A minibinder against a MarR family regulator

The surface this binder covers is a helical patch on a MarR family DNA-binding transcriptional regulator from Actinomycetes. It is rich in arginine, with a lysine, alanines and a few larger uncharged side chains alongside. The binder is a helical protein of 66 residues. All structures here are predicted, and the binding outcomes are computed from their interfaces rather than measured.

Target sequence: MTNSSAGTEVPQTDLPTTAGDAPAPRQEGAWSRSATPEHREKDAALQAWRAYFEATALLQDRAERHLKEQVNLSLGDYNVLLLLSEAPGHRLRMGQLASQMVFSPSRLTYQVKTLEARGLVTRQPCSDDRRGSEAELTDAGRRVFRKAAAVHTRQVRQDFLDQLNEHETETLLQVFSRLGRSLEDTGS

Starting binder: SMTRKEALEEFMDYVENKAGLDEEDKQQAYQAFLEAVDAHKAAGTLDMDDVIDHAADAIEEYIASR

A model of the two together, with the target as the first chain:
């Protein structure tokens, strides 16, 4: 005779969460008073936010080190080359480049100048506005980007994709797609 | 120097970085790599970095033309 006790609406009755091997400091009176379903959900959500923030910081730090070690690029450099590689003719106006950067670069002009000094990018005045400039990926920049893209993809596969099962992958896609749309819609 | 297997892995990792490619497109990329190897062997100048660049140019043209 099996009892599906948890399946009947009483799982939240009493017992501290069964965080298994974790100690349960939730036995204090203050914990009892704040142990409503709404408080537990909020506590779990804040824990999820912290885990997300810390894990993504580690992933970004590893990506930065790998790119610097193998192709001598920062993540910002990689993002500039990626955007140029995806653009028609491998070129973008500096204003378009700034608006499409994943991370807001406070020194985009300096960053592009550094890449130009390495022969990976060139700049030229825009034909319809001589005060504006356009960045373009060189042949050497395309080759460096191809190596960087391979390095980055391998690292993402090893550090992130291979660590997830199908359900976790689908959940992350759903959640972050929804969050991204919400942030774009607020316009702030 | 890079082996042929290592070059193929690097090239396919680059291909995986590109968005919007289905399985047929990835088969075309693999084929482009094989053809680049054969062309560079025939020219007597087999350098795996050059093979990767050749295959990458070919797959980029394929994508632009589909």
């Amino acid at each position: 005779m099996t009892n599906s006790s948890a399946g009947t609406e009483v799982p939240q009755t009493d017992l501290p969460t069964t965080a298994g091997d974790a100690p349960a400091p939730r036995q204090e009176g203050a914990w009892s008073r704040s142990a409503t379903p709404e408080h537990r959900e909020k506590d779990a959500a804040l824990q999820a936010w912290r885990a997300y923030f810390e894990a993504t910081a580690l992933l970004q730090d590893r990506a930065e080190r790998h790119l610097k070690e193998q192709v001598n690029l920062s993540l910002g450099d990689y993002n500039v080359l990626l955007l140029l590689s995806e653009a028609p003719g491998h070129r973008l106006r500096m204003g378009q480049l700034a608006s499409q950067m994943v991370f807001s670069p406070s020194r985009l002009t300096y960053q592009v100048k550094t890449l130009e000094a390495r022969g990976l990018v060139t700049r030229q005045p825009c034909s319809d506005d001589r005060r504006g400039s356009e960045a373009e990926l060189t042949d050497a920049g395309r080759r460096v980007f191809r190596k960087a893209a391979a390095v980055h993809t391998r690292q993402v596969r090893q550090d992130f994709l291979d660590q997830l099962n199908e359900h976790e992958t689908e959940t992350l896609l759903q959640v972050f797609s929804r969050l991204g749309r919400s942030l774009e819609d607020t316009g702030s | 120097s890079m082996t042929r297997k290592e070059a193929l892995e690097e090239f396919m990792d680059y291909v995986e970085n590109k968005a919007g490619l289905d399985e047929e497109d990835k088969q075309q990329a693999y084929q482009a790599f094989l053809e680049a190897v054969d062309a560079h062997k025939a020219a007597g100048t087999l350098d795996m970095d050059d093979v990767i660049d050749h295959a990458a140019d070919a797959i980029e043209e394929y994508i632009a033309s589909r």

The binder faces the target with its first and third helices. Each round edits the reference, meaning the best design so far, which at first is the starting binder.

Round 1 changes aspartate 53 to leucine in the third helix, and predicted binding is greatly reduced. Asp53 lies against target Arg143 and forms salt bridges with it and Arg146. The variant cannot be placed reliably, but the likely cost is putting a hydrocarbon where these arginines had a polar partner.

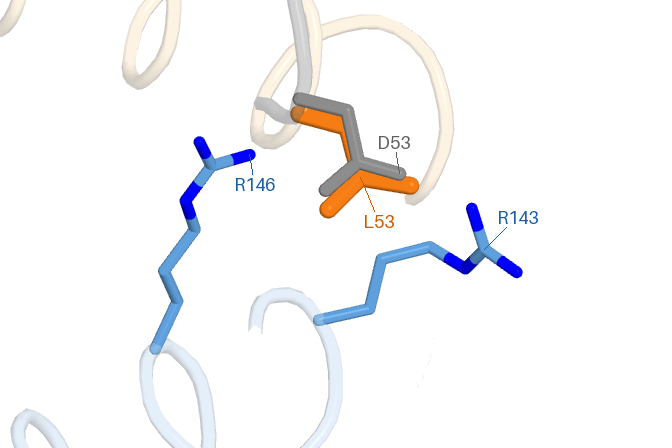
Aspartate 53 to leucine beside target Arg143 and Arg146, with the old side chain gray, the new one orange and target residues blue. Throughout, dashed lines are the polar contacts of just the one model drawn; the text follows the consensus of the predictions, so the two can differ.

Round 2 combines aspartate 13 to proline with aspartate 57 to threonine, and the variant is predicted to bind much more weakly. Asp13, in the first helix, pairs with target Arg154 and Arg157, while Asp57, in the third, pairs with Arg142 and Arg146. The new contacts are uncertain. The charges are gone, and proline may also disturb the helix.

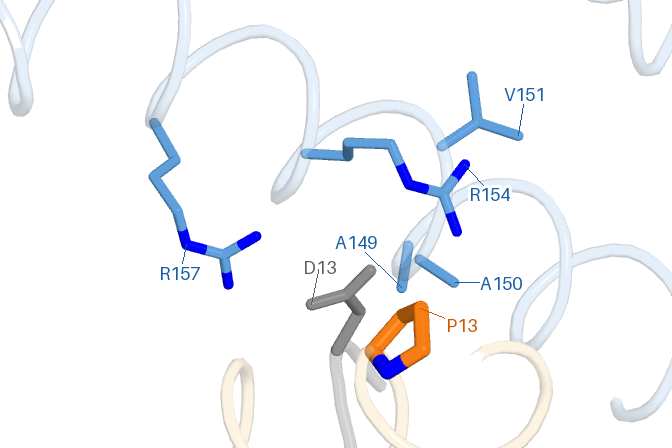
Aspartate 13 to proline, laid onto the reference pose near target Ala150, Arg154 and Arg157.

In round 3, aspartate 13 to arginine is predicted to destabilize the complex. The aspartate rests on target Ala150, within reach of Arg154 and Arg157. An arginine there would presumably repel those positive neighbours, although no dependable structure shows where it goes.

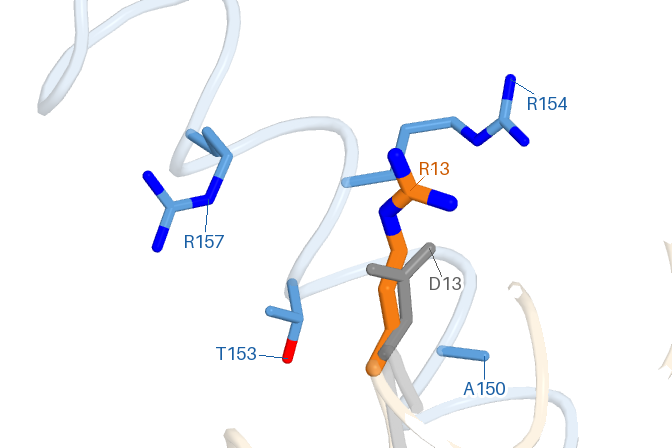
Aspartate 13 to arginine, with target Ala150, Thr153, Arg154 and Arg157.

Round 4 changes methionine 2 to glutamate and glutamate 60 to tryptophan, and the result is inferior by the score. Met2, in a loop, only grazes target Lys147, whereas Glu60 in the third helix makes salt bridges to target Arg142 and Arg146. Losing those seems the likelier cause, but the edits come together and the new arrangement is unresolved.

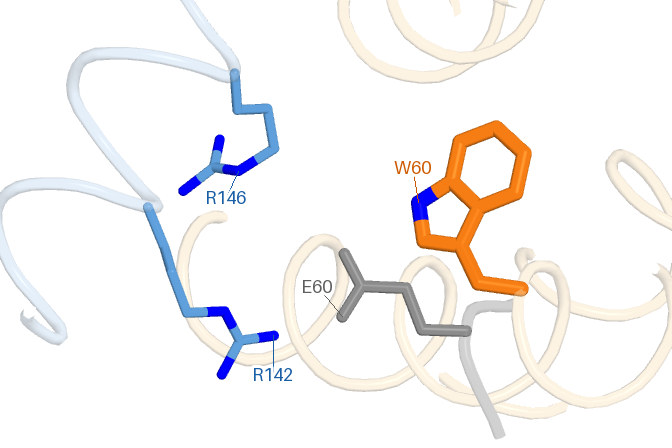
Glutamate 60 to tryptophan, with target Arg142 and Arg146.

With tyrosine 14 to leucine and aspartate 50 to glutamate in round 5, predicted binding is reduced. Tyr14 in the first helix leans against target Arg146, and Asp50 in the third has no consistent partner. The variant's placement is unclear, but leucine may be a poor substitute for a broad ring against arginine.

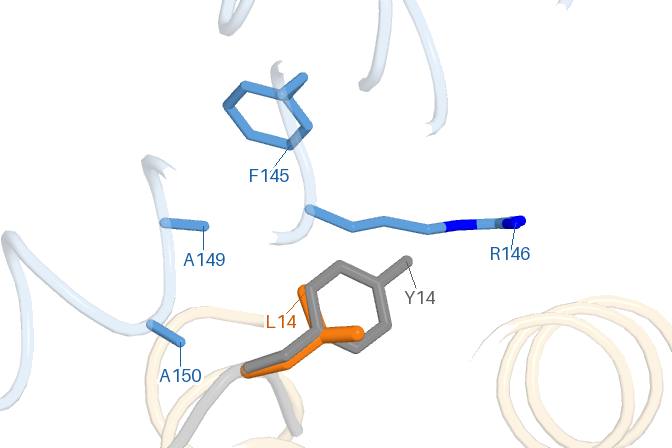
Tyrosine 14 to leucine, with target Phe145, Arg146, Ala149 and Ala150.

Round 6, tyrosine 14 to histidine with aspartate 53 to glutamate, is far inferior by the score. The original residues meet target Arg146 from different helices, and their replacements cannot be located with confidence. Since glutamate keeps the charge, its extra length or histidine's smaller, more polar ring may be responsible.

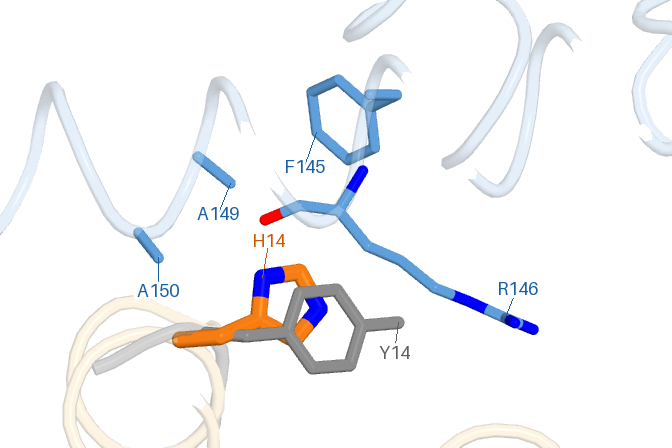
Tyrosine 14 to histidine, overlaid on the reference pose by target Phe145, Arg146 and Ala149.

Round 7 makes the edits aspartate 57 to lysine and glutamate 60 to leucine, which are predicted to destabilize the complex severely. These acids sit a helical turn apart and share target Arg142 and Arg146. No trustworthy pose emerges, plausibly because a positive charge and a hydrocarbon now face the arginines.

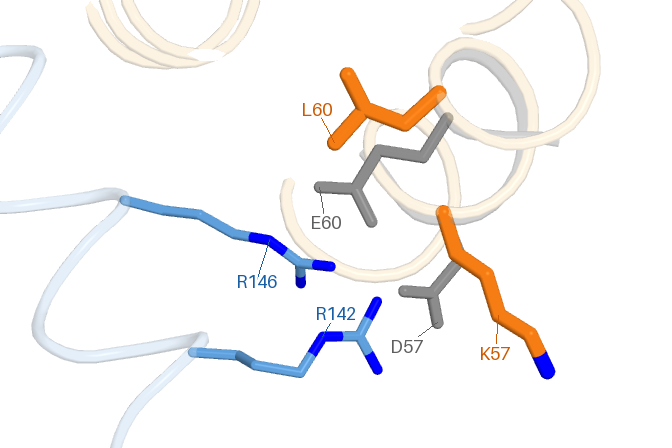
Aspartate 57 to lysine and glutamate 60 to leucine, set on the reference pose with target Arg142 and Arg146.

In round 8, aspartate 53 to serine and glutamate 60 to aspartate give a variant predicted to bind far more weakly. Asp53 reaches target Arg143 and Arg146, and Glu60 reaches Arg142 and Arg146. Each replacement is shorter and may fall short of its partners, though the model is too uncertain to show this.

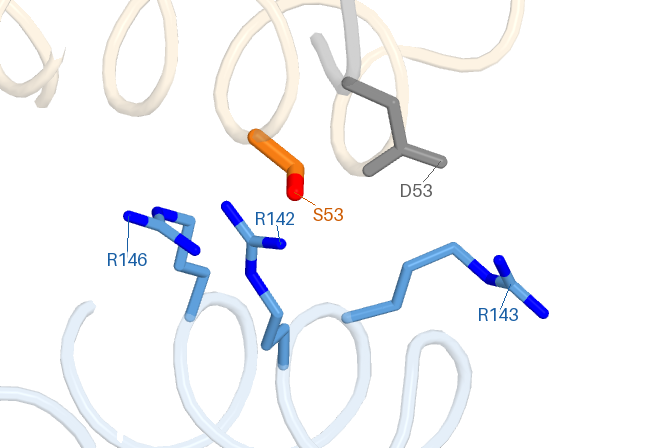
Aspartate 53 to serine, with target Arg142, Arg143 and Arg146.

Round 9 pairs aspartate 13 to isoleucine with aspartate 53 to asparagine, and predicted binding is sharply reduced. Isoleucine cannot replace the salt bridges to target Arg154 and Arg157, while asparagine keeps the shape, without the charge, of the group facing Arg143 and Arg146. The binder's position is doubtful, and this round alone cannot apportion the loss.

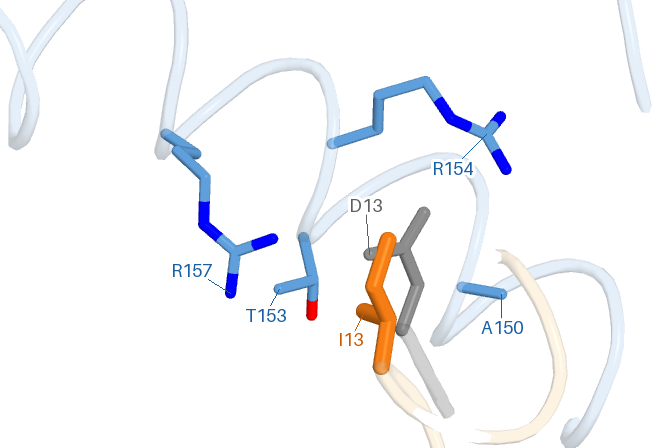
Aspartate 13 to isoleucine, with target Ala150, Thr153, Arg154 and Arg157.

Glutamate 10 to asparagine and aspartate 53 to isoleucine, in round 10, are together far inferior by the score. Glu10 in the first helix forms a salt bridge with target Lys147, which a neutral amide cannot keep. There are no reliable new contacts to read, but isoleucine beside target Arg143 and Arg146 may repeat leucine's difficulty.

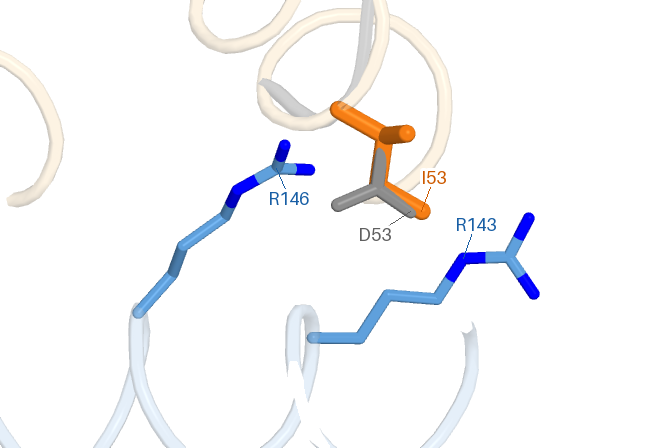
Aspartate 53 to isoleucine, laid onto the reference pose beside target Arg143 and Arg146.

Round 11 changes glutamate 16 to alanine and glutamate 60 to serine, and the variant is predicted to bind much more weakly. Glu16 in the first helix lies against target Thr153, and Glu60 pairs with target Arg142 and Arg146. Small neutral side chains probably give up contact on both helices, although the pose is unsettled.

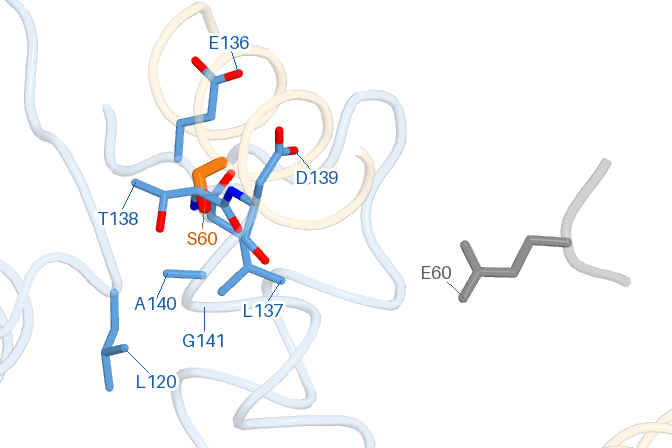
Glutamate 60 to serine, with target residues including Leu120, Glu136, Thr138 and Asp139.

In round 12, glutamate 16 to proline with aspartate 57 to serine is predicted to destabilize the complex greatly. The old side chains meet target Thr153 and the Arg142 and Arg146 pair, respectively, and the new ones have no well-defined placement. Proline could distort the first helix, and serine lacks the charge to attract the arginines.

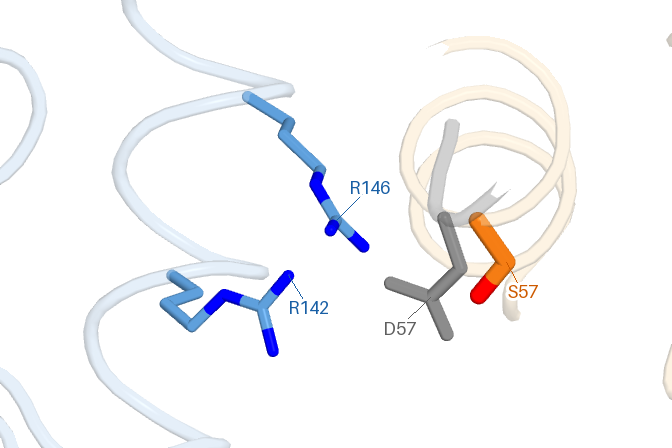
Aspartate 57 to serine, overlaid on the reference pose with target Arg142 and Arg146.

Round 13 combines glutamate 10 to glutamine with aspartate 53 to asparagine, and the variant is predicted to bind far more tightly. It becomes the reference. Gln10 gives up the salt bridge to target Lys147 and only brushes that residue and Ala150. Asn53 still lies against target Arg143 and trades its salt bridges for a hydrogen bond to Arg146. Binder Asp49 also loses its salt bridge to Lys147.

These contacts do not readily explain so large a gain, and neither edit can take sole credit. They do suggest that position 53 can do without charge if it keeps a polar group of aspartate's shape, which points to Ile13 as the likelier problem in round 9.

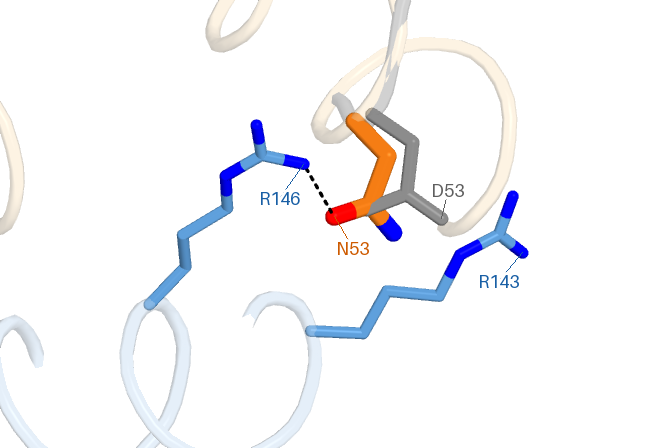
Aspartate 53 to asparagine, with target Arg143 and Arg146.

Round 14 tries alanine 56 to methionine and glutamate 60 to aspartate, and predicted binding is greatly reduced from the new reference. Ala56 in the third helix sits against target Arg146, which Glu60 engages along with Arg142. Methionine may crowd that spot, or aspartate may lack the reach, but the prediction gives no firm geometry.

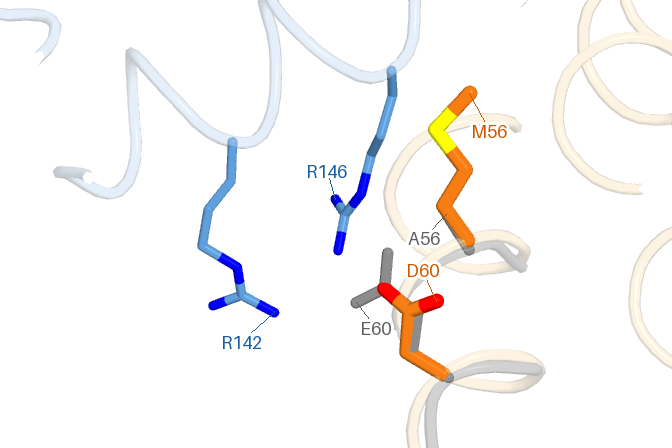
Alanine 56 to methionine and glutamate 60 to aspartate, set on the reference pose by target Arg142 and Arg146.

Glutamate 16 to phenylalanine, alone in round 15, is far inferior by the score. In the current reference Glu16 forms a salt bridge with target Arg157. Where the ring would go is uncertain, but the lost charge pairing, the added bulk or both could account for the result.

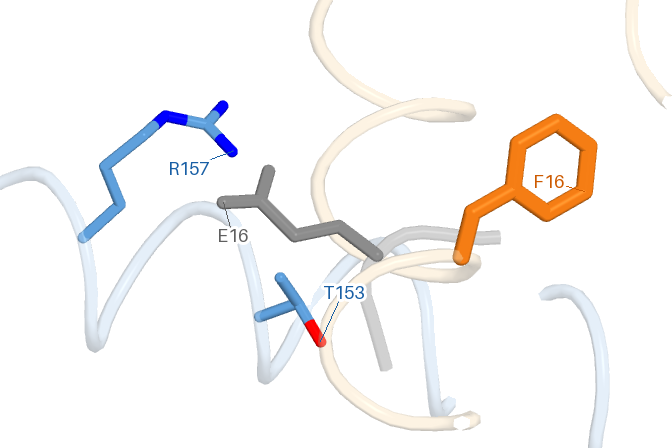
Glutamate 16 to phenylalanine, laid onto the reference pose near target Thr153 and Arg157.

Round 16 changes asparagine 17 to phenylalanine in the first helix, and predicted binding is improved. Asn17 touches target Ala149 and hydrogen bonds to Tyr78 and Thr153. Phe17 gives up those bonds and nestles against target Leu82, Phe145 and Ala149, so covering this hydrophobic patch probably outweighs the polar contacts lost. Elsewhere, binder Asp50 gains a salt bridge to target Arg143. The edit is carried forward.

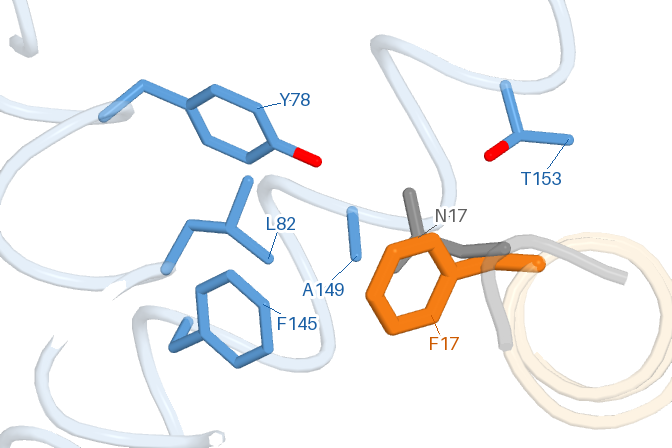
Asparagine 17 to phenylalanine, with target Tyr78, Leu82, Phe145, Ala149 and Thr153.

In round 17, tyrosine 14 to threonine and phenylalanine 17 to isoleucine are predicted to destabilize the complex severely. Tyr14 now covers target Arg146 and Ala149, next to Phe17 on the hydrophobic patch. The variant has no convincing placement. Its smaller, beta-branched side chains may fail to fill the space the rings occupied, and may suit the helix less well.

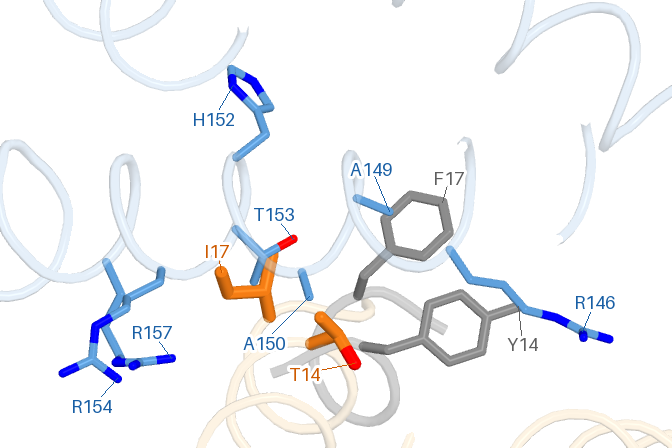
Tyrosine 14 to threonine and phenylalanine 17 to isoleucine, overlaid on the reference pose near target Arg146, Ala149 and Thr153.

Round 18 changes aspartate 25 to valine and tyrosine 30 to arginine, and the variant is predicted to bind more tightly, so both edits are kept. These positions lie in the second helix and make no persistent contact with the target before or after. The interface does not explain the gain, though an effect on the binder's own fold or overall charge is possible.

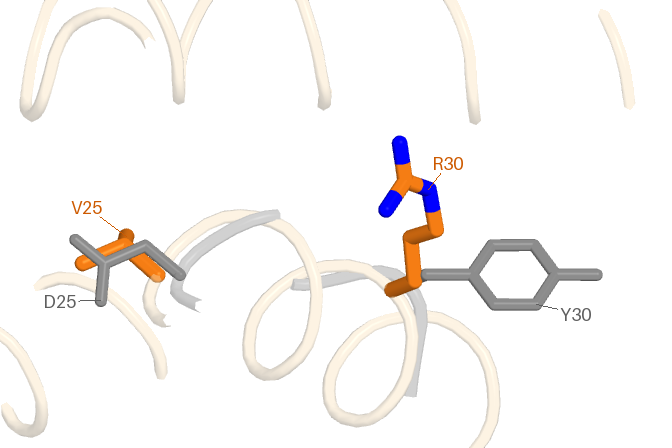
Aspartate 25 to valine and tyrosine 30 to arginine, with no target residue close enough to draw.

The round 18 design is the best overall and is predicted to bind far more tightly than the start. It carries Gln10, Phe17, Val25, Arg30 and Asn53, and its interface is modelled with confidence.

Final binder: SMTRKEALEQFMDYVEFKAGLDEEVKQQARQAFLEAVDAHKAAGTLDMDDVINHAADAIEEYIASR

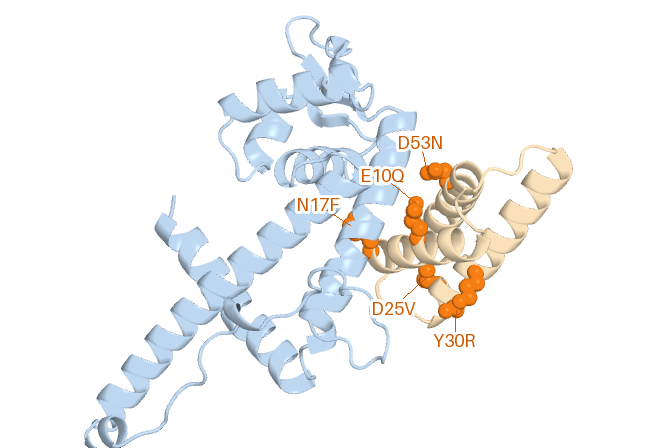
The whole final complex, with the target pale blue, the binder pale orange and side chains that differ from the start as orange spheres.

Against this target, the predictions favor an aromatic centre flanked by acids. In the centre, binder Phe17 covers target Leu82, Phe145 and Ala149, and binder Tyr14 lies over Arg146 and Ala149. On one flank, binder Asp13 and Glu16 meet the target's Arg154 and Arg157 region. On the other, binder Asp57 and Glu60 share target Arg142 and Arg146, while binder Asp50 pairs with Arg143. More negative charge is not always preferred, since the neutral amides Gln10 and Asn53 are favored together, facing target Lys147 and the Arg143 and Arg146 pair, respectively.

The predictions argue against a hydrophobic residue at binder position 53, a positive charge at 13 and a bulky ring at 16. With less certainty, because the evidence comes from paired edits, they also favor keeping the ring at 14, a small residue at 56, the acid at 57 and the full length of glutamate at 60, and keeping proline out of the first helix.